The surface we are looking at belongs to a DUF427 domain-containing protein from Arthrobacter. It is a patch of strands and loops, with aromatic side chains lying among polar and charged ones, and the binder covering it is a 115-residue nanobody. Every structure here is predicted, and every binding outcome is computed from those structures rather than measured.

Here is the target: MPKAVWNNQVIAESATTVLVEGNHYFPKDSVKEEFFRPSPTQTTCPWKGQAHYVTLEADGKQSVDAGWFYPQPKDAAQNIKDHYAFWRDVVVTD

And here is the starting nanobody: QVQLVESGGALVQPGGSLRLSCAASGFTLSDSIMRWYRQAPGKEREWVAGMMSIGDLTSYEDSVKGRFTISRDDARNTVYLQMNSLKPEDTAVYYCNVYRGRNYWGQGTQVTVSS

In silico complex, binder last:
């Protein structure tokens, strides 16, 4: 079962992730949003659309822009709408 | 199938520079998030730098920002870590990493910064 671990804690875990370009996209209801903080960072993918980012925070530690999601994906990426993927110091395992 | 091989580690003086290489096989770099980690003696492995699959977004651990640069050469299927202004606290074994159904790690390359 795919899971995302940060700061020695499981921050997302789901059997129903969508795997796109080697990244697990976790359903919104499978992430622990208490670790999320807003971020103004956005990037644009030519076929997925505009990615929005979240910062992880816990126990006085931060990981800036460690998660991303597509709230309004383009047609080819509707299957990951409001799903979260992680990078930086987040370890994703299956 | 998936393999990562790091190289380029050496003994250098403080203030020196090194370029590490991670030769990848069994997958295409341009579709993957590539990461560098390091592990100093007696310490936990820590994330150092990452590069998003689209190639224009990079991110760095605070202590290496401005000194280290991650890059890739898609034609050679190789990821680099350019390390400038090296300090003794940069001494560690450096690993590259990719997730493709599981985590893959190289065997690591030793960087030692000492006068």
């Amino acid at each position: 079962m795919p899971k995302a671990v940060w700061n020695n804690q499981v921050i997302a875990e789901s059997a129903t992730t969508v795997l796109v370009e080697g990244n697990h996209y976790f359903p919104k209801d499978s992430v622990k949003e208490e670790f999320f903080r807003p971020s103004p960072t956005q990037t644009t993918c030519p076929w997925k659309g505009q990615a929005h980012y979240v910062t992880l925070e816990a126990d006085g530690k931060q990981s800036v822009d460690a998660g991303w999601f597509y709230p309004q994906p383009k047609d080819a990426a509707q299957n990951i709408k409001d799903h979260y993927a992680f990078w930086r110091d987040v370890v994703v395992t299956d | 199938q998936v393999q990562l091989v790091e190289s380029g580690g050496a003994l250098v003086q403080p203030g020196g520079s090194l370029r590490l290489s991670c030769a990848a096989s069994g997958f295409t770099l341009s579709d993957s998030i590539m990461r560098w980690y390091r592990q100093a003696p007696g310490k936990e492995r820590e994330w150092v730098a990452g590069m998003m699959s689209i190639g224009d977004l990079t991110s760095y651990e605070d202590s290496v920002k401005g000194r280290f640069t991650i890059s890739r050469d898609d034609a050679r299927n190789t990821v680099y870590l350019q390390m400038n202004s090296l300090k003794p606290e940069d001494t560690a074994v450096y690993y590259c990493n990719v997730y493709r159904g599981r985590n893959y790690w190289g065997q690591g390359t030793q960087v030692t910064v000492s006068s």

Numbering runs sequentially along each chain, not by an antibody scheme. The nanobody uses all three binding loops. I33 in CDR1, with M52 and L57 in CDR2, covers the target's aromatic cluster of Y53, W68 and W87. The binder's R35, S59 and framework W47 meet the loop around target R88, while Y99 and N103 in CDR3 reach target V92. This design is our first lead.

## Variant 1: L57->E

One would expect the L57->E variant to bind more weakly than the starting design. This CDR2 leucine lies against target Y53 and W87, and with glutamate the binder cannot be placed reliably. A charge is probably costly to bury against those rings.

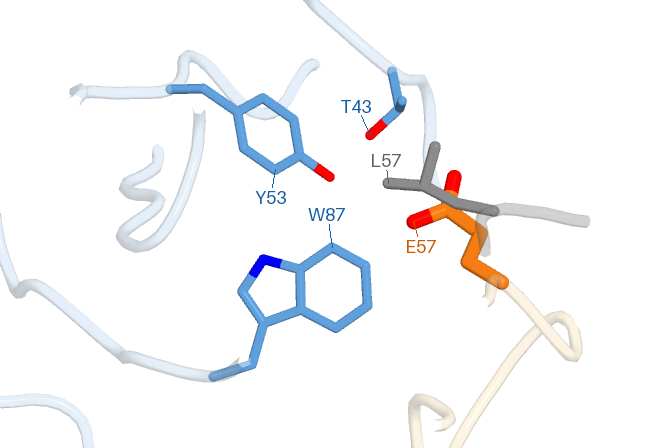
L57->E, with the old side chain gray, the new one orange, and target T43, Y53 and W87 blue. The close-ups each come from a single predicted structure, whose polar contacts are dashed; a bond that most other predictions lack is treated as absent in the text.

## Variant 2: N103->F

Predicted affinity for the N103->F variant goes down. The CDR3 asparagine hydrogen-bonds to the backbone of target V92, which a phenylalanine side chain cannot do. That is a plausible cause, though the new pose is too uncertain to confirm it.

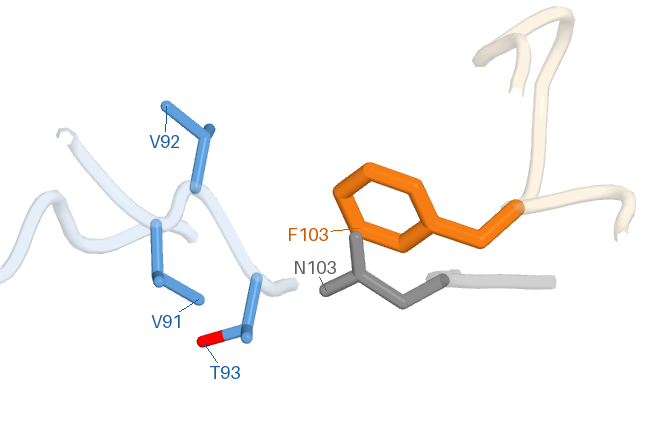
N103->F beside target V91, V92 and T93.

## Variant 3: I33->S

I33->S, placed in the current lead, leaves modelled binding about where it was. Isoleucine rests on target W68 and W87, whereas serine makes no lasting contact, so that packing appears dispensable here. With nothing gained, I33 stays.

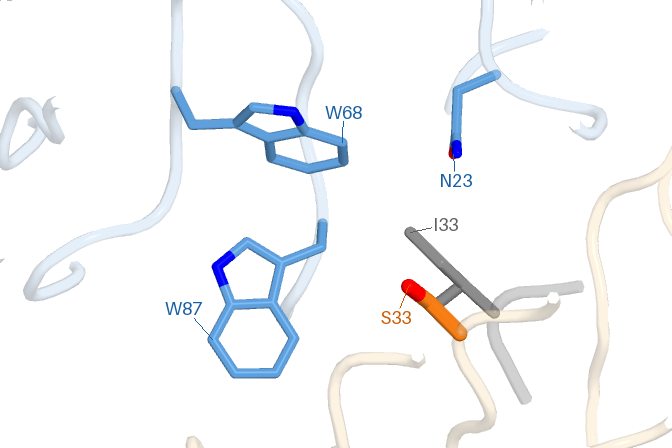
I33->S near target N23, W68 and W87.

## Variant 4: I33->V

With I33->V, we would expect weaker binding than the current lead offers. Valine is only one carbon smaller, yet the packing on target W68 and W87 gives way to an uncertain pose. Since serine is tolerated, size alone cannot explain this.

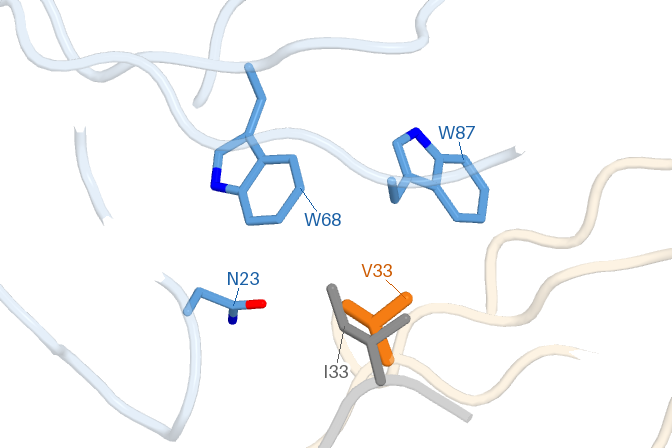
I33->V facing target N23, W68 and W87.

## Variant 5: Y99->R

Predicted affinity rises with Y99->R, in CDR3. Tyrosine hydrogen-bonds to target H24 and leans on both H24 and V92; arginine keeps only the V92 contact. However, the backbone of binder G101 now hydrogen-bonds to target H24 and to the backbone of G22, suggesting a better-seated loop. This becomes the current lead.

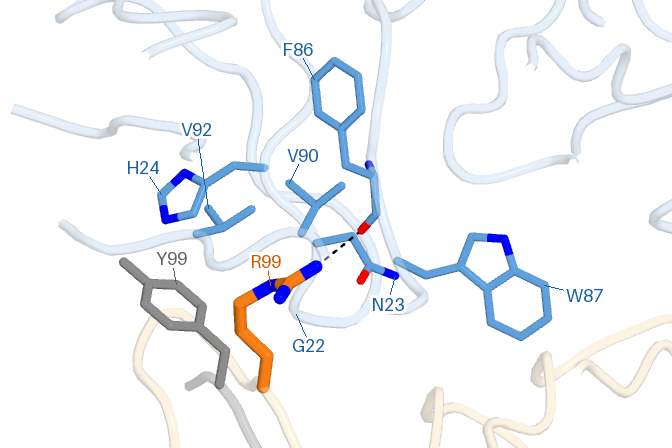
Y99->R among target G22, H24, W87 and V92.

## Variant 6: M52->V

M52->V shifts computed binding sharply for the worse. In the current lead, this CDR2 methionine touches target Y53, W68 and W87; with valine, no dependable pose emerges. A short, branched side chain probably cannot span those rings.

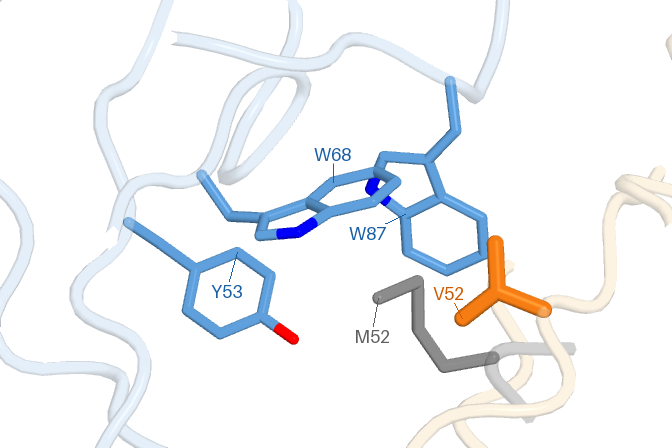
M52->V against target Y53, W68 and W87.

## Variant 7: I33->L + R99->W

One would expect I33->L + R99->W to bind far more weakly than the current lead. Beforehand, I33 sits on target W68 and W87, and R99 on target V92. Afterwards the binder's placement is unresolved, and we cannot divide the loss between the substitutions.

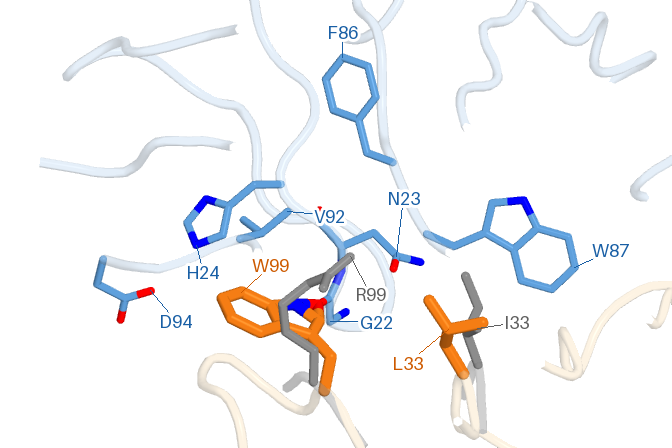
I33->L + R99->W, with target H24, W87, V92 and D94.

## Variant 8: I54->G

Predicted affinity for the I54->G variant goes up. The CDR2 isoleucine touches target C45, while glycine has no steady partner, so new contacts do not explain the gain. Perhaps less bulk, or a freer backbone, lets the loop settle. G54 is carried forward with R99.

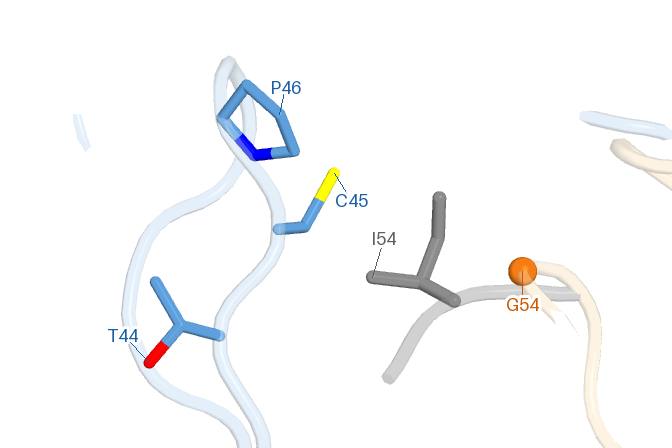
I54->G next to target T44, C45 and P46.

## Variant 9: G101->K

G101->K, in CDR3, shifts modelled binding favorably. Glycine's backbone hydrogen bonds to target G22 and H24 are no longer seen, and lysine only grazes target L19 and D94. The gain may come from elsewhere: binder R99 trades its V92 packing for a salt bridge with target D94 and a hydrogen bond to the G22 backbone, while the backbone of binder Y60 bonds to target R88. K101 joins the current lead.

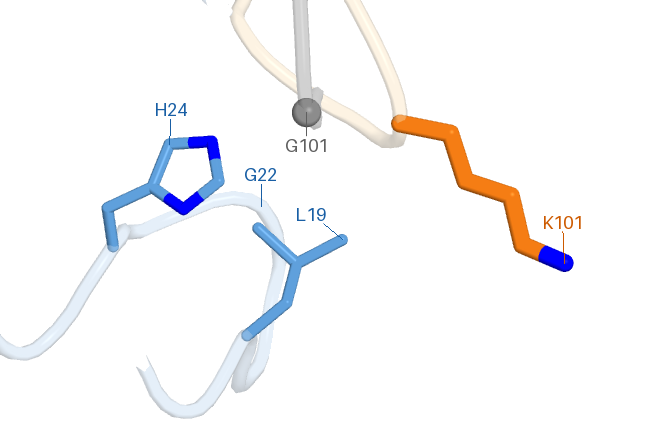
G101->K alongside target L19, G22 and H24.

## Variant 10: G54->I

With G54->I, we would expect much weaker binding. Restoring isoleucine brings back the contact with target C45, but binder Y60 loses its backbone hydrogen bond to target R88. Bulk here may disturb the wider fit, so an added contact need not help.

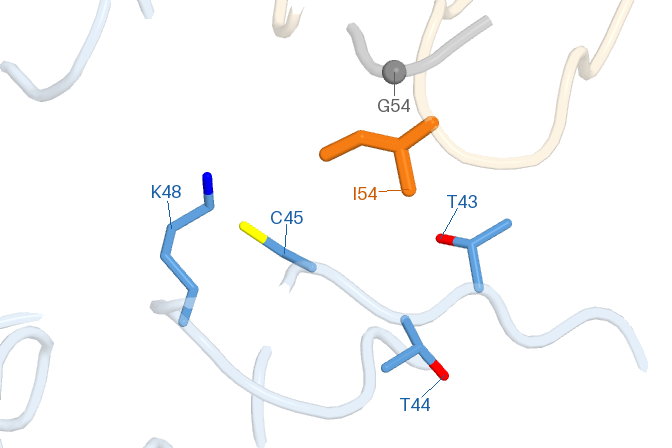
G54->I near target T43, T44, C45 and K48.

## Variant 11: M52->I

Predicted affinity falls steeply with M52->I. Isoleucine reaches target W87 but loses Y53 and W68, and new packing of binder R99 on target V92 and binder K101 on target L19 does not compensate. As with valine, branching near the backbone seems a poor replacement for methionine's flexible reach.

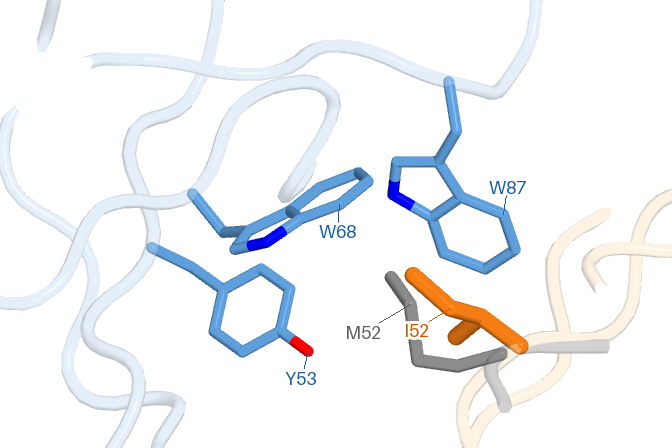
M52->I beside target Y53, W68 and W87.

## Variant 12: G54->I + T58->I

G54->I + T58->I, both in CDR2, brings a large unfavorable shift in computed binding. Position 54 has no stable contact either way, and position 58 still just brushes target W87. Binder R35 gains hydrogen bonds to the backbone of target R88 and V90, while Y60 loses its bond to R88. G54->I is very damaging alone, so the effect of T58->I remains unclear.

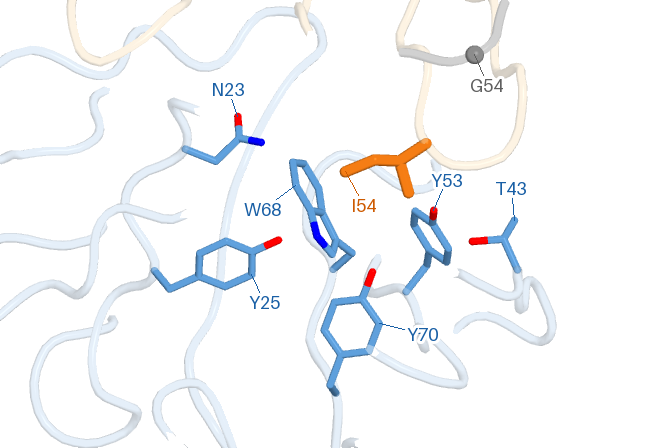
G54->I, with the old binder laid onto the new pose, near target T43, Y53 and W68.

## Variant 13: R100->N

One would expect the R100->N variant to bind more weakly than the current lead. This CDR3 arginine skims target L19, E21 and G22; asparagine skims only G22. Binder K101 gains packing on L19, but Y60 again loses its bond to target R88. Arginine's positive charge may be useful near the acidic E21.

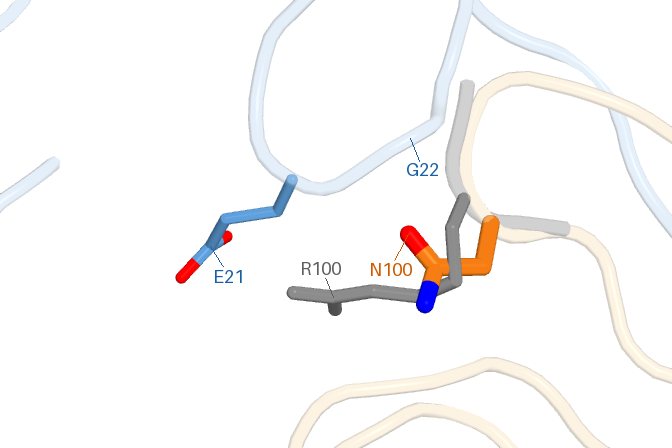
R100->N by target E21 and G22.

## Variant 14: I33->L

Predicted affinity drops with I33->L on its own. Leucine keeps target W87 but lets go of W68. Serine gives up both without penalty in the starting design, so an awkward shape may matter more than the missing contact.

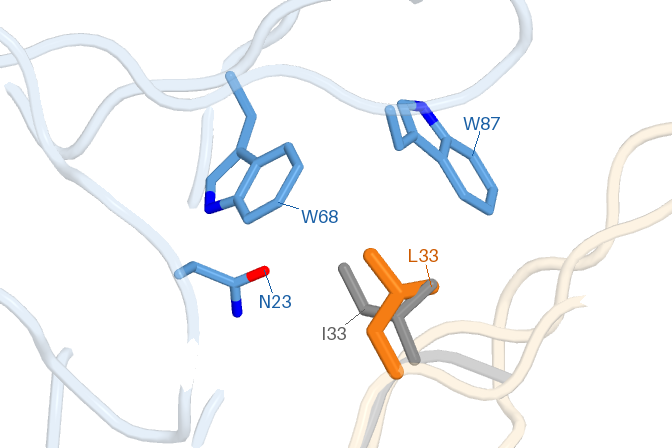
I33->L opposite target N23, W68 and W87.

## Variant 15: L57->P

L57->P, placed in the current lead, greatly weakens modelled binding. Leucine here spans target T41, T43, Y53 and W87, and proline retains only W87. Its compact ring covers less surface and may also distort the CDR2 backbone. Binder Y60 loses its bond to target R88 as well.

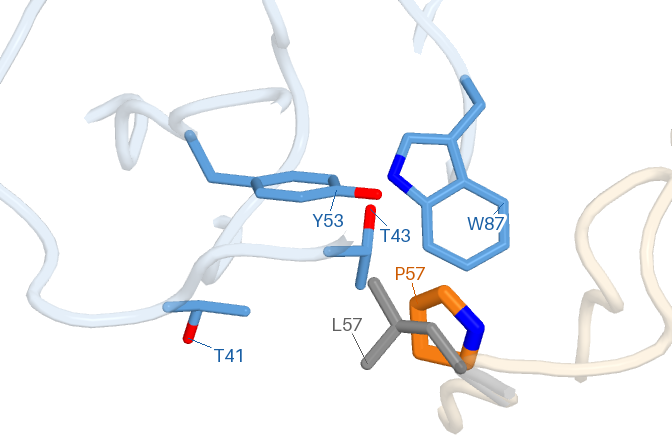
L57->P with target T41, T43, Y53 and W87.

## Variant 16: D56->R + R99->H

We would expect D56->R + R99->H to bind more tightly than the current lead. In CDR2, aspartate touches target T43, and the longer arginine reaches C45 too. In CDR3, histidine gives up arginine's bonds to target G22, H24 and D94, instead nestling against V92 and hydrogen-bonding to its backbone.

Elsewhere, binder R35 bonds to the backbone of target R88 and V90, and binder K101 settles on target L19, although Y60 loses its bond. Neither substitution can be credited alone, and both are carried forward.

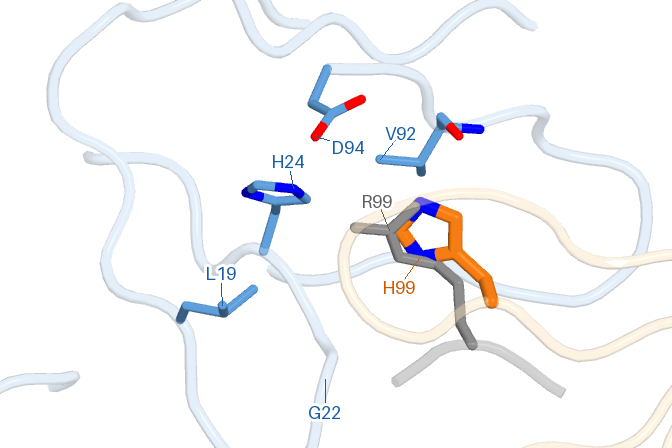
R99->H among target L19, G22, H24, V92 and D94.

## Variant 17: I33->L

I33->L, placed in this updated lead, shifts predicted binding unfavorably. Leucine now touches both target W68 and W87, just as isoleucine does, so the contacts do not explain the loss. I33 stays.

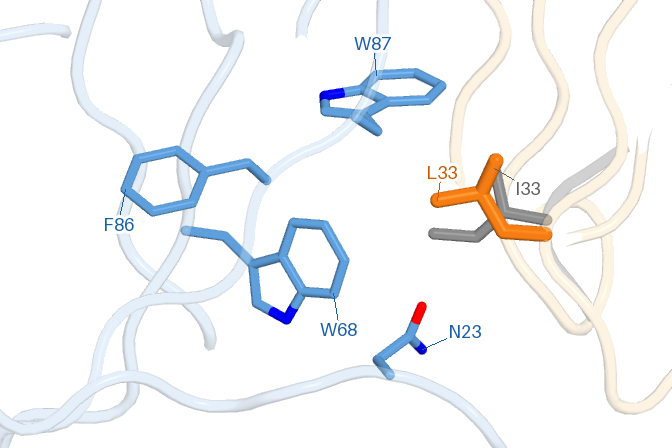
I33->L amid target N23, W68, F86 and W87.

## What this target favors

The best design overall is variant 16, predicted to bind far better than the start. Its net changes are I54->G + D56->R + Y99->H + G101->K.

Here is its sequence: QVQLVESGGALVQPGGSLRLSCAASGFTLSDSIMRWYRQAPGKEREWVAGMMSGGRLTSYEDSVKGRFTISRDDARNTVYLQMNSLKPEDTAVYYCNVHRKRNYWGQGTQVTVSS

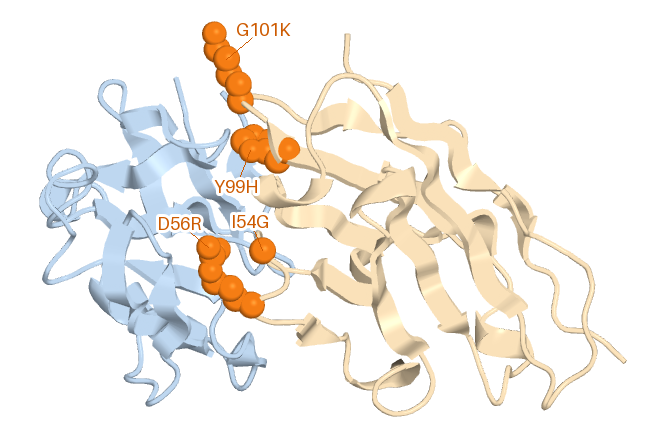
The whole final complex, with the target pale blue, the binder pale orange, and side chains that differ from the start as orange spheres.

In this confidently modelled interface, binder M52 and L57 cover the target's aromatic cluster. The predictions favor a long, flexible hydrophobic side chain at 52, avoiding valine and isoleucine, and leucine at 57, avoiding glutamate and proline. At 33, they prefer isoleucine to valine or leucine, although serine is tolerated in the starting design. At 54, they clearly favor glycine over bulky isoleucine.

Around that center, the predictions favor hydrogen bonds to the target's backbone. Binder H99 and N103 bond to V92, R35 bonds to R88 and V90, and in the final model the backbone of K101 pairs with G22. Binder W47 and S59 also hold the R88 loop, though they, like R35, are never varied.

In CDR3, that means keeping 103 polar rather than aromatic, with long, basic side chains at 100 and 101 near target E21 and D94. At 99, the predictions favor arginine over tyrosine, and favor histidine further when it comes with arginine at 56.